The surface this nanobody covers has two parts: a helix mixing charged and hydrophobic side chains, and a neighbouring patch made largely of loops. It belongs to a HIT domain-containing protein from Alphaproteobacteria. Every structure and outcome here is a computed prediction, not a laboratory measurement.

Our target: MRAELDQRLAADSIHVAWLEPDIEVRLMDDQRFVWVLLIPLGADYVEPHDLPDITFRKLFDHARSLSAKLKQQTAADKINMAVLGNHVSQLHLHLIMRHAKDVAWPEPVWGKGQPIKMGDEDIIAARKLVQTALN

Our starting nanobody: QVQLVESGGGLVQAGGSLRLSCAASGSISSIILMGWYRQAPGKQRELVATIATDGDTNYADSVKGRFTISRDNAKNTVYLQMNSLKPEDTAVYYCRHLALDRYEFVAYWGQGTQVTVSS

Numbering is sequential along each chain and follows no antibody scheme. The binder's CDR1 and CDR2 loops meet the target helix running from Glu121 to Leu129. Its CDR3 touches that helix too, and reaches the target loops around Gln31 and His99.

## Design 1: F105L

F105L yields a binder predicted to grip far less firmly than the start. In CDR3, Phe105 nestles against the target's Val34, Met118, Ala126 and Leu129, with a backbone hydrogen bond to Gln31. The leucine version cannot be placed reliably, suggesting that this hydrophobic pocket needs the larger ring.

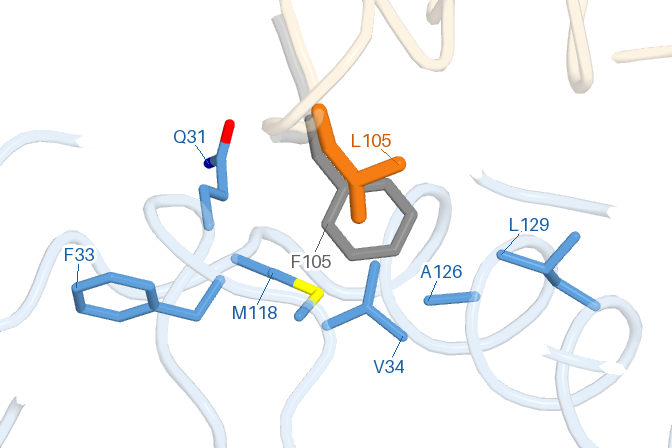
F105L, with the old side chain gray, the new one orange, and target residues including Val34, Met118 and Leu129 blue. Throughout, dashed lines are the polar contacts of just the one model drawn; the discussion ignores those that don't recur across predictions.

## Design 2: L33V+L98E

Following L33V+L98E, the complex shows severely impaired predicted binding. The binder's Leu33, in CDR1, normally rests on the target's Glu121 and Ala125, and its Leu98, in CDR3, on Asp122. Now no dependable arrangement emerges. Glutamate may repel Asp122, but we cannot separate the edits.

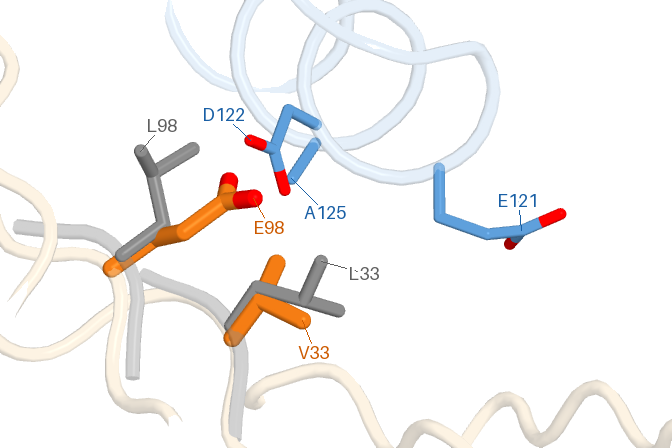
L33V+L98E laid onto the earlier pose, beside target Glu121, Asp122 and Ala125.

## Design 3: L33Q

With L33Q in place, the binder is predicted to fall far short of the start. Its position becomes uncertain. A polar amide is probably a poor substitute for leucine against the methyl group of the target's Ala125.

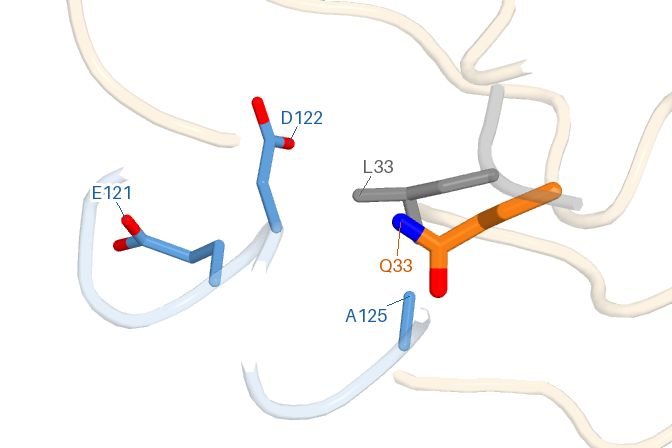
L33Q beside target Glu121, Asp122 and Ala125.

## Design 4: L33R+D56W

Modelled binding under L33R+D56W is badly impaired. The binder gives up both Leu33's packing and the salt bridge from Asp56, in CDR2, to the target's Lys128. Either loss could matter, and the new side chains have no trustworthy placement.

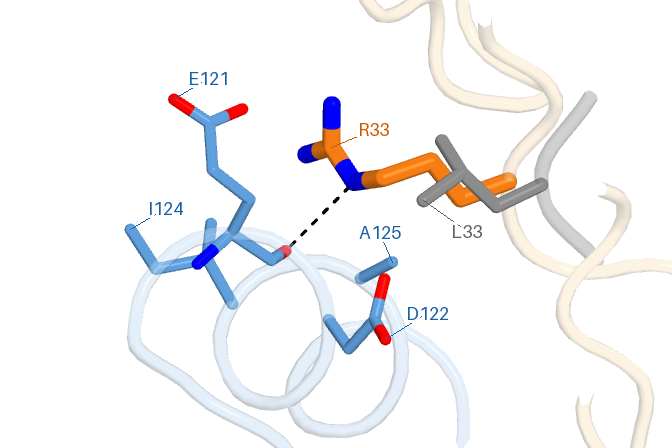
L33R beside target Glu121, Asp122, Ile124 and Ala125.

## Design 5: N58R

For N58R, predicted binding is higher. Asn58, in CDR2, hydrogen-bonds to the target's Glu121, whereas arginine finds no lasting partner. A positive charge near that acid may help, but the contacts do not explain the gain. We carry N58R forward in the best design so far.

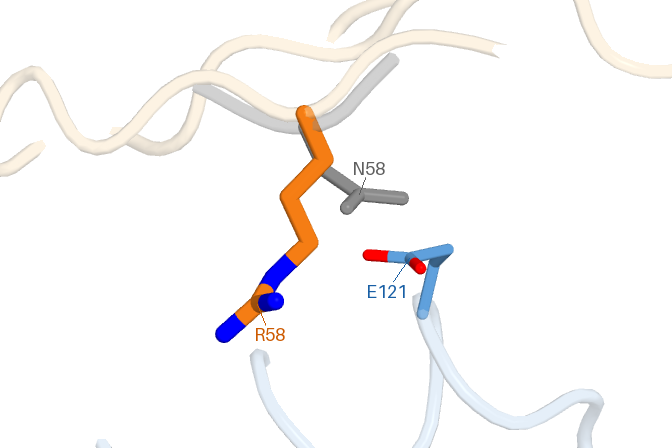
N58R beside target Glu121.

## Design 6: L98R

Here is the prediction for L98R: binding is sharply down. The binder's Leu98 lies against the target's Asp122, so you might expect arginine to form a salt bridge. Yet no convincing complex forms. Perhaps the space suits only a compact, uncharged side chain.

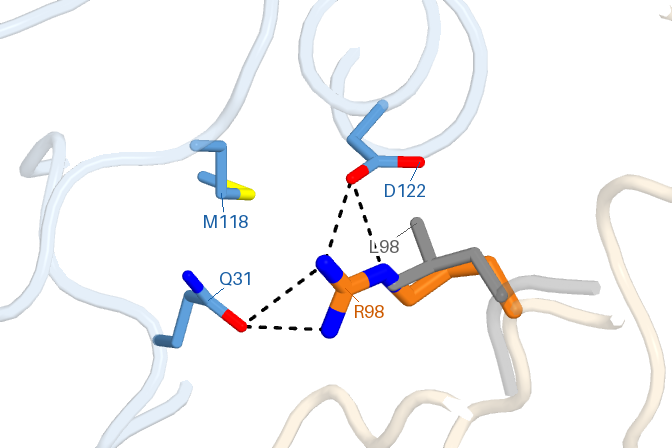
L98R beside target Gln31, Met118 and Asp122.

## Design 7: F105L

F105L, now alongside Arg58, yields a binder expected to hold far less firmly than the best design so far. Without the ring against the target's Val34 and Met118, placement is again unreliable. Arg58 apparently cannot compensate.

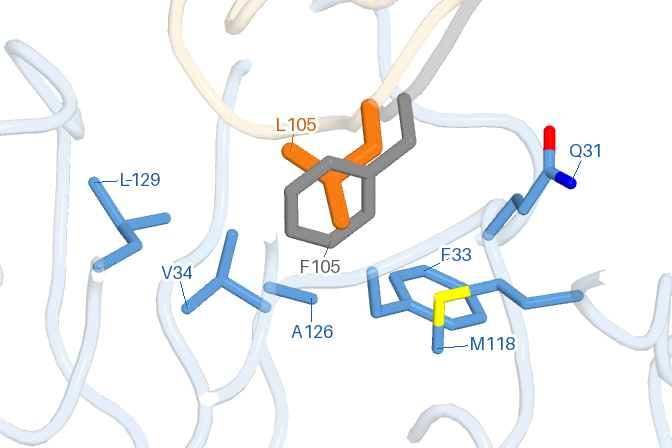
F105L among target Gln31, Phe33, Val34, Met118, Ala126 and Leu129.

## Design 8: D56Y

Following D56Y, the complex shows greatly impaired computed binding. The binder's Asp56 pairs with the target's Lys128, which tyrosine merely grazes. Framework Leu47 gains contact with the target's Glu121, but the lost salt bridge seems to matter much more.

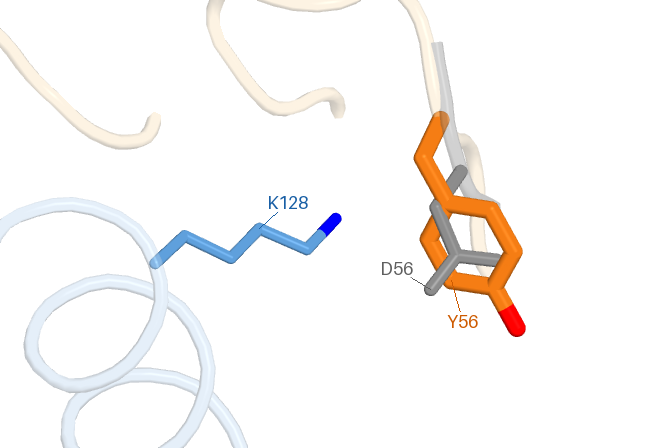
D56Y beside target Lys128.

## Design 9: E104L

With E104L in place, the binder is predicted to underperform the best design so far. Glu104, in CDR3, leans on the target's Arg32, while leucine only brushes Gln31. Elsewhere, binder Leu47 meets Glu121, but binder Asp54 stops packing against Lys128, hinting at an unfavorable shift across the interface.

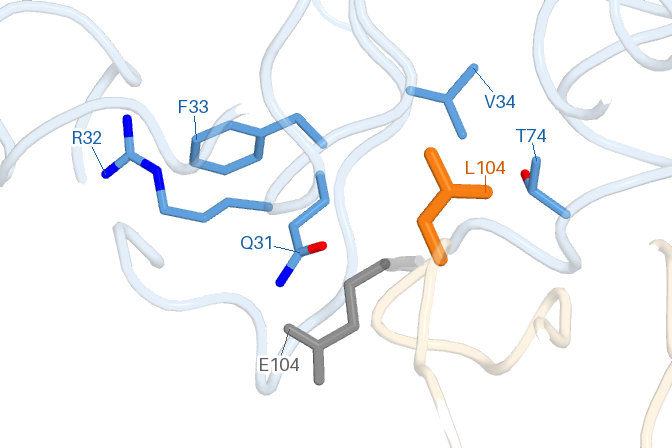
E104L near target Gln31, Arg32 and Phe33.

## Design 10: R96S+L100P

Predicted binding under R96S+L100P is heavily impaired. In CDR3, Arg96 forms a salt bridge to the target's Asp122, and Leu100 touches the target's Leu129. The edited binder has no clear pose. Serine removes a charge and proline may distort the loop, but their shares are unknown.

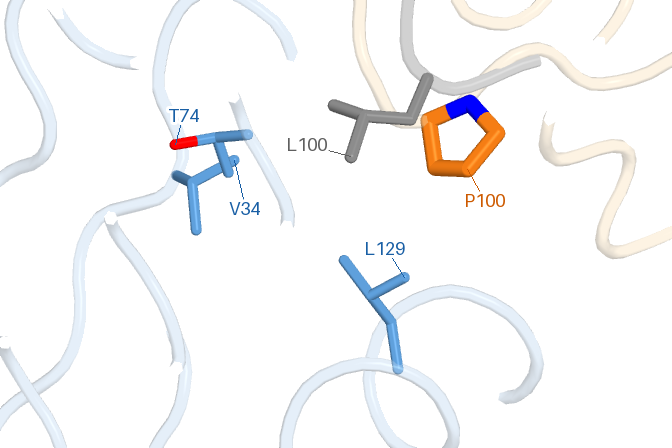
L100P laid onto the earlier pose, near target Val34, Thr74 and Leu129.

## Design 11: I32L

For I32L, computed binding is about steady. Ile32, in CDR1, sits against the target's Ala125, and leucine lightly touches Ala125 and Leu129, while binder Leu47 picks up Glu121. A similar hydrophobic side chain seems tolerated, but we keep Ile32.

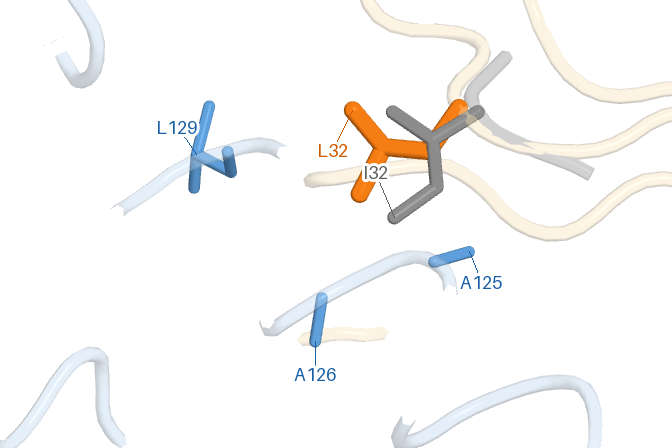
I32L beside target Ala125, Ala126 and Leu129.

## Design 12: D54A

The call for D54A is that predicted binding is far down. Asp54, in CDR2, both presses against the target's Lys128 and pairs with its charge. Alanine lacks that reach and charge, which may be why the binder finds no definite position.

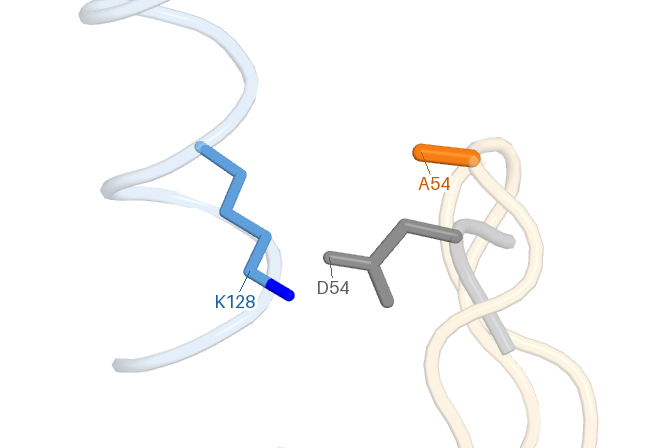
D54A beside target Lys128.

## Design 13: D54V

D54V yields a binder modelled to grip far less firmly than the best design so far. Its placement is also unresolved. Valine offers more bulk than alanine, so the shared problem is probably the missing carboxylate beside the target's Lys128.

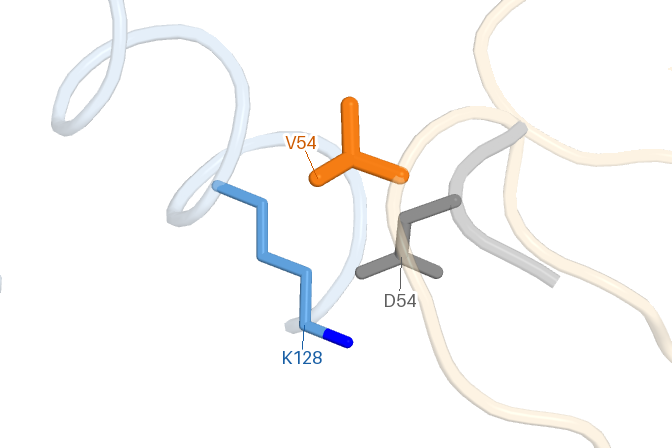
D54V beside target Lys128.

## Design 14: R96E

Following R96E, the complex shows much weaker predicted binding, with no reliable structure. The binder's salt bridge to the target's Asp122 is gone, and the old pose would bring two acids together. Attraction likely turns into repulsion.

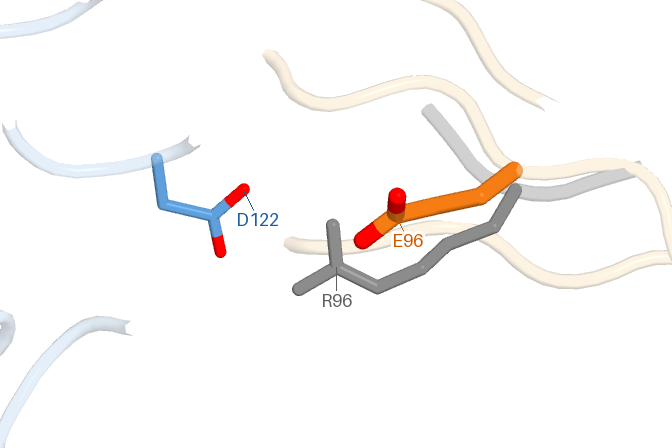
R96E laid onto the earlier pose, beside target Asp122.

## Design 15: A52F

With A52F in place, the binder is predicted to outperform the best design so far by a wide margin. Ala52, in CDR2, scarcely reaches the target's Lys128. Phenylalanine spreads across Ile124, Ala125 and Lys128, apparently covering hydrophobic surface that alanine leaves unused.

Other binder residues join in: Leu47 contacts the target's Glu121, Thr50 hydrogen-bonds to it, and Arg58 settles against Ile124. We carry A52F forward with N58R.

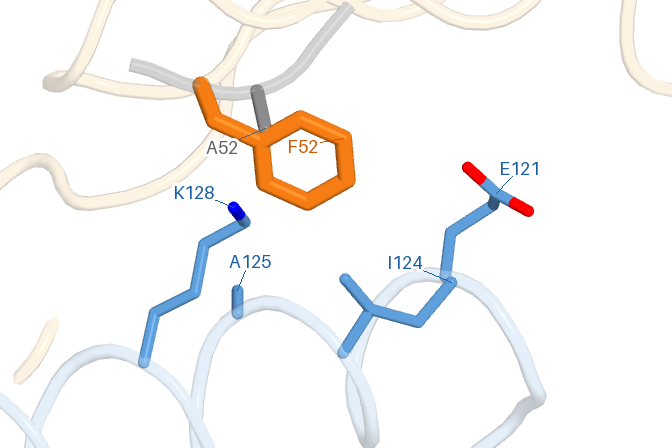
A52F beside target Glu121, Ile124, Ala125 and Lys128.

## Design 16: R102S+E104G

Computed binding under R102S+E104G is improved. In CDR3, serine keeps arginine's contact with the target's His99. Glycine trades glutamate's packing on the target's Arg32 for glancing contacts with Gln31, Arg32 and Phe33. Binder Tyr103 also lets go of His99 and Asp102.

These contacts do not account for the gain, though smaller residues might let the loop relax. Neither edit is tested alone, and both go forward.

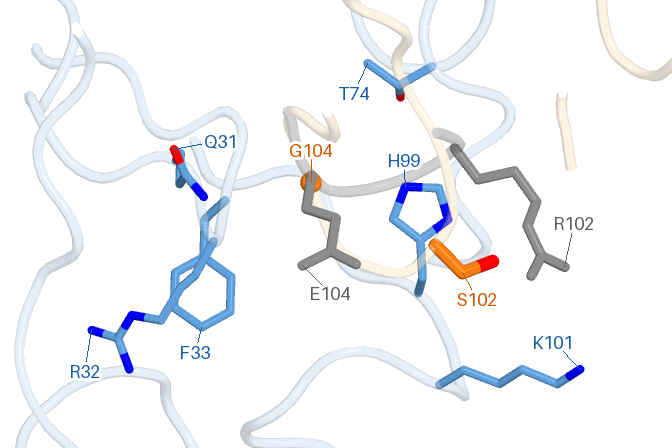
R102S+E104G near target Gln31, Arg32, Phe33 and His99.

## Design 17: L33N

For L33N, predicted binding is lower. The binder's Leu33 by now touches the target's Glu121, Asp122 and Ala125. Asparagine keeps Ala125 and hydrogen-bonds to Asp122, but binder Thr50 loses its bond to Glu121. As with glutamine, a polar group seems a poor trade for leucine's packing.

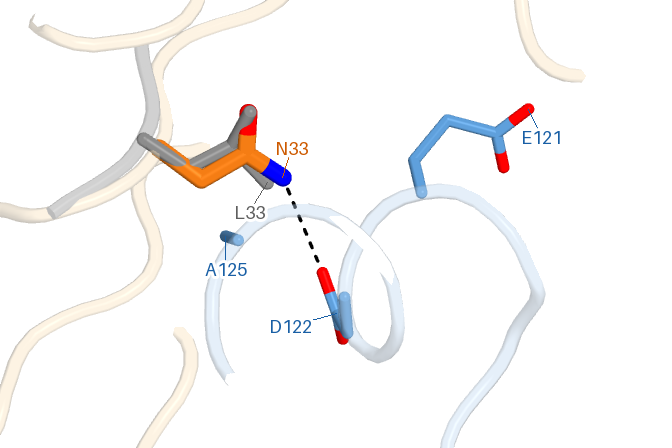
L33N beside target Glu121, Asp122 and Ala125.

## Design 18: F105R

Here is the prediction for F105R: binding is down. Arginine hydrogen-bonds to the target backbone at Asp30 and Phe33 and still touches Gln31, but abandons the hydrophobic pocket. Binder Asp101 and Ser102 gain backbone hydrogen bonds, while binder Leu33, Leu100 and Ser102 lose packing contacts. The added polar bonds apparently cannot replace a buried ring.

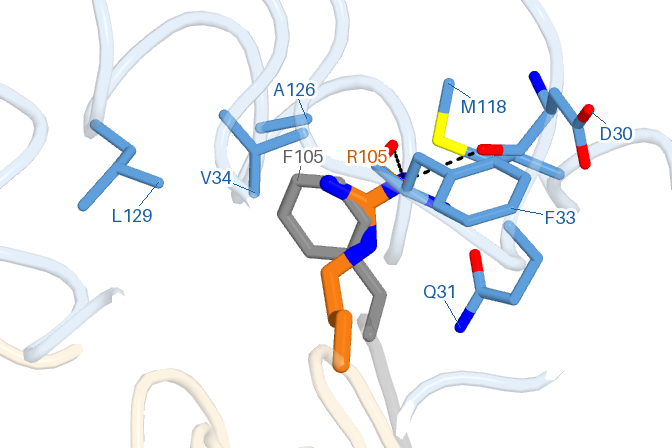
F105R among target Asp30, Gln31, Phe33, Val34, Met118 and Leu129.

## What this target wants

The best design overall is Design 16, carrying A52F+N58R+R102S+E104G. Its interface is confidently modelled, and its predicted binding is far better than the start's.

Its sequence: QVQLVESGGGLVQAGGSLRLSCAASGSISSIILMGWYRQAPGKQRELVATIFTDGDTRYADSVKGRFTISRDNAKNTVYLQMNSLKPEDTAVYYCRHLALDSYGFVAYWGQGTQVTVSS

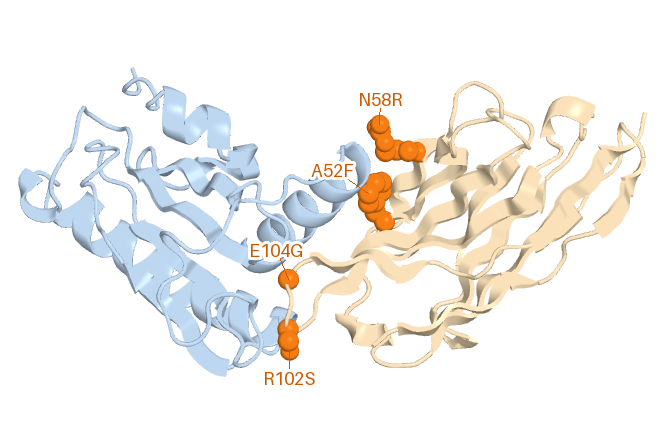
The whole final complex, with the target pale blue, the binder pale orange, and side chains that differ from the start as orange spheres.

The predictions favor two aromatic anchors on the binder: Phe105 in the pocket formed by the target's Val34, Met118, Ala126 and Leu129, and Phe52 across Ile124, Ala125 and Lys128. They also favor keeping leucine at binder positions 33 and 98, even beside target acids.

The helix's charges are best matched by binder Asp54 and Asp56 at Lys128, and binder Arg96 at Asp122. Arginine is preferred at position 58, where it forms a salt bridge to the target's Glu121 in the final model. Small residues at binder positions 102 and 104 are favored as a pair.

The predictions argue against replacing the ring at 105, putting polar residues at 33 or charges at 98, placing leucine at 104, or removing the charges at 54, 56 and 96.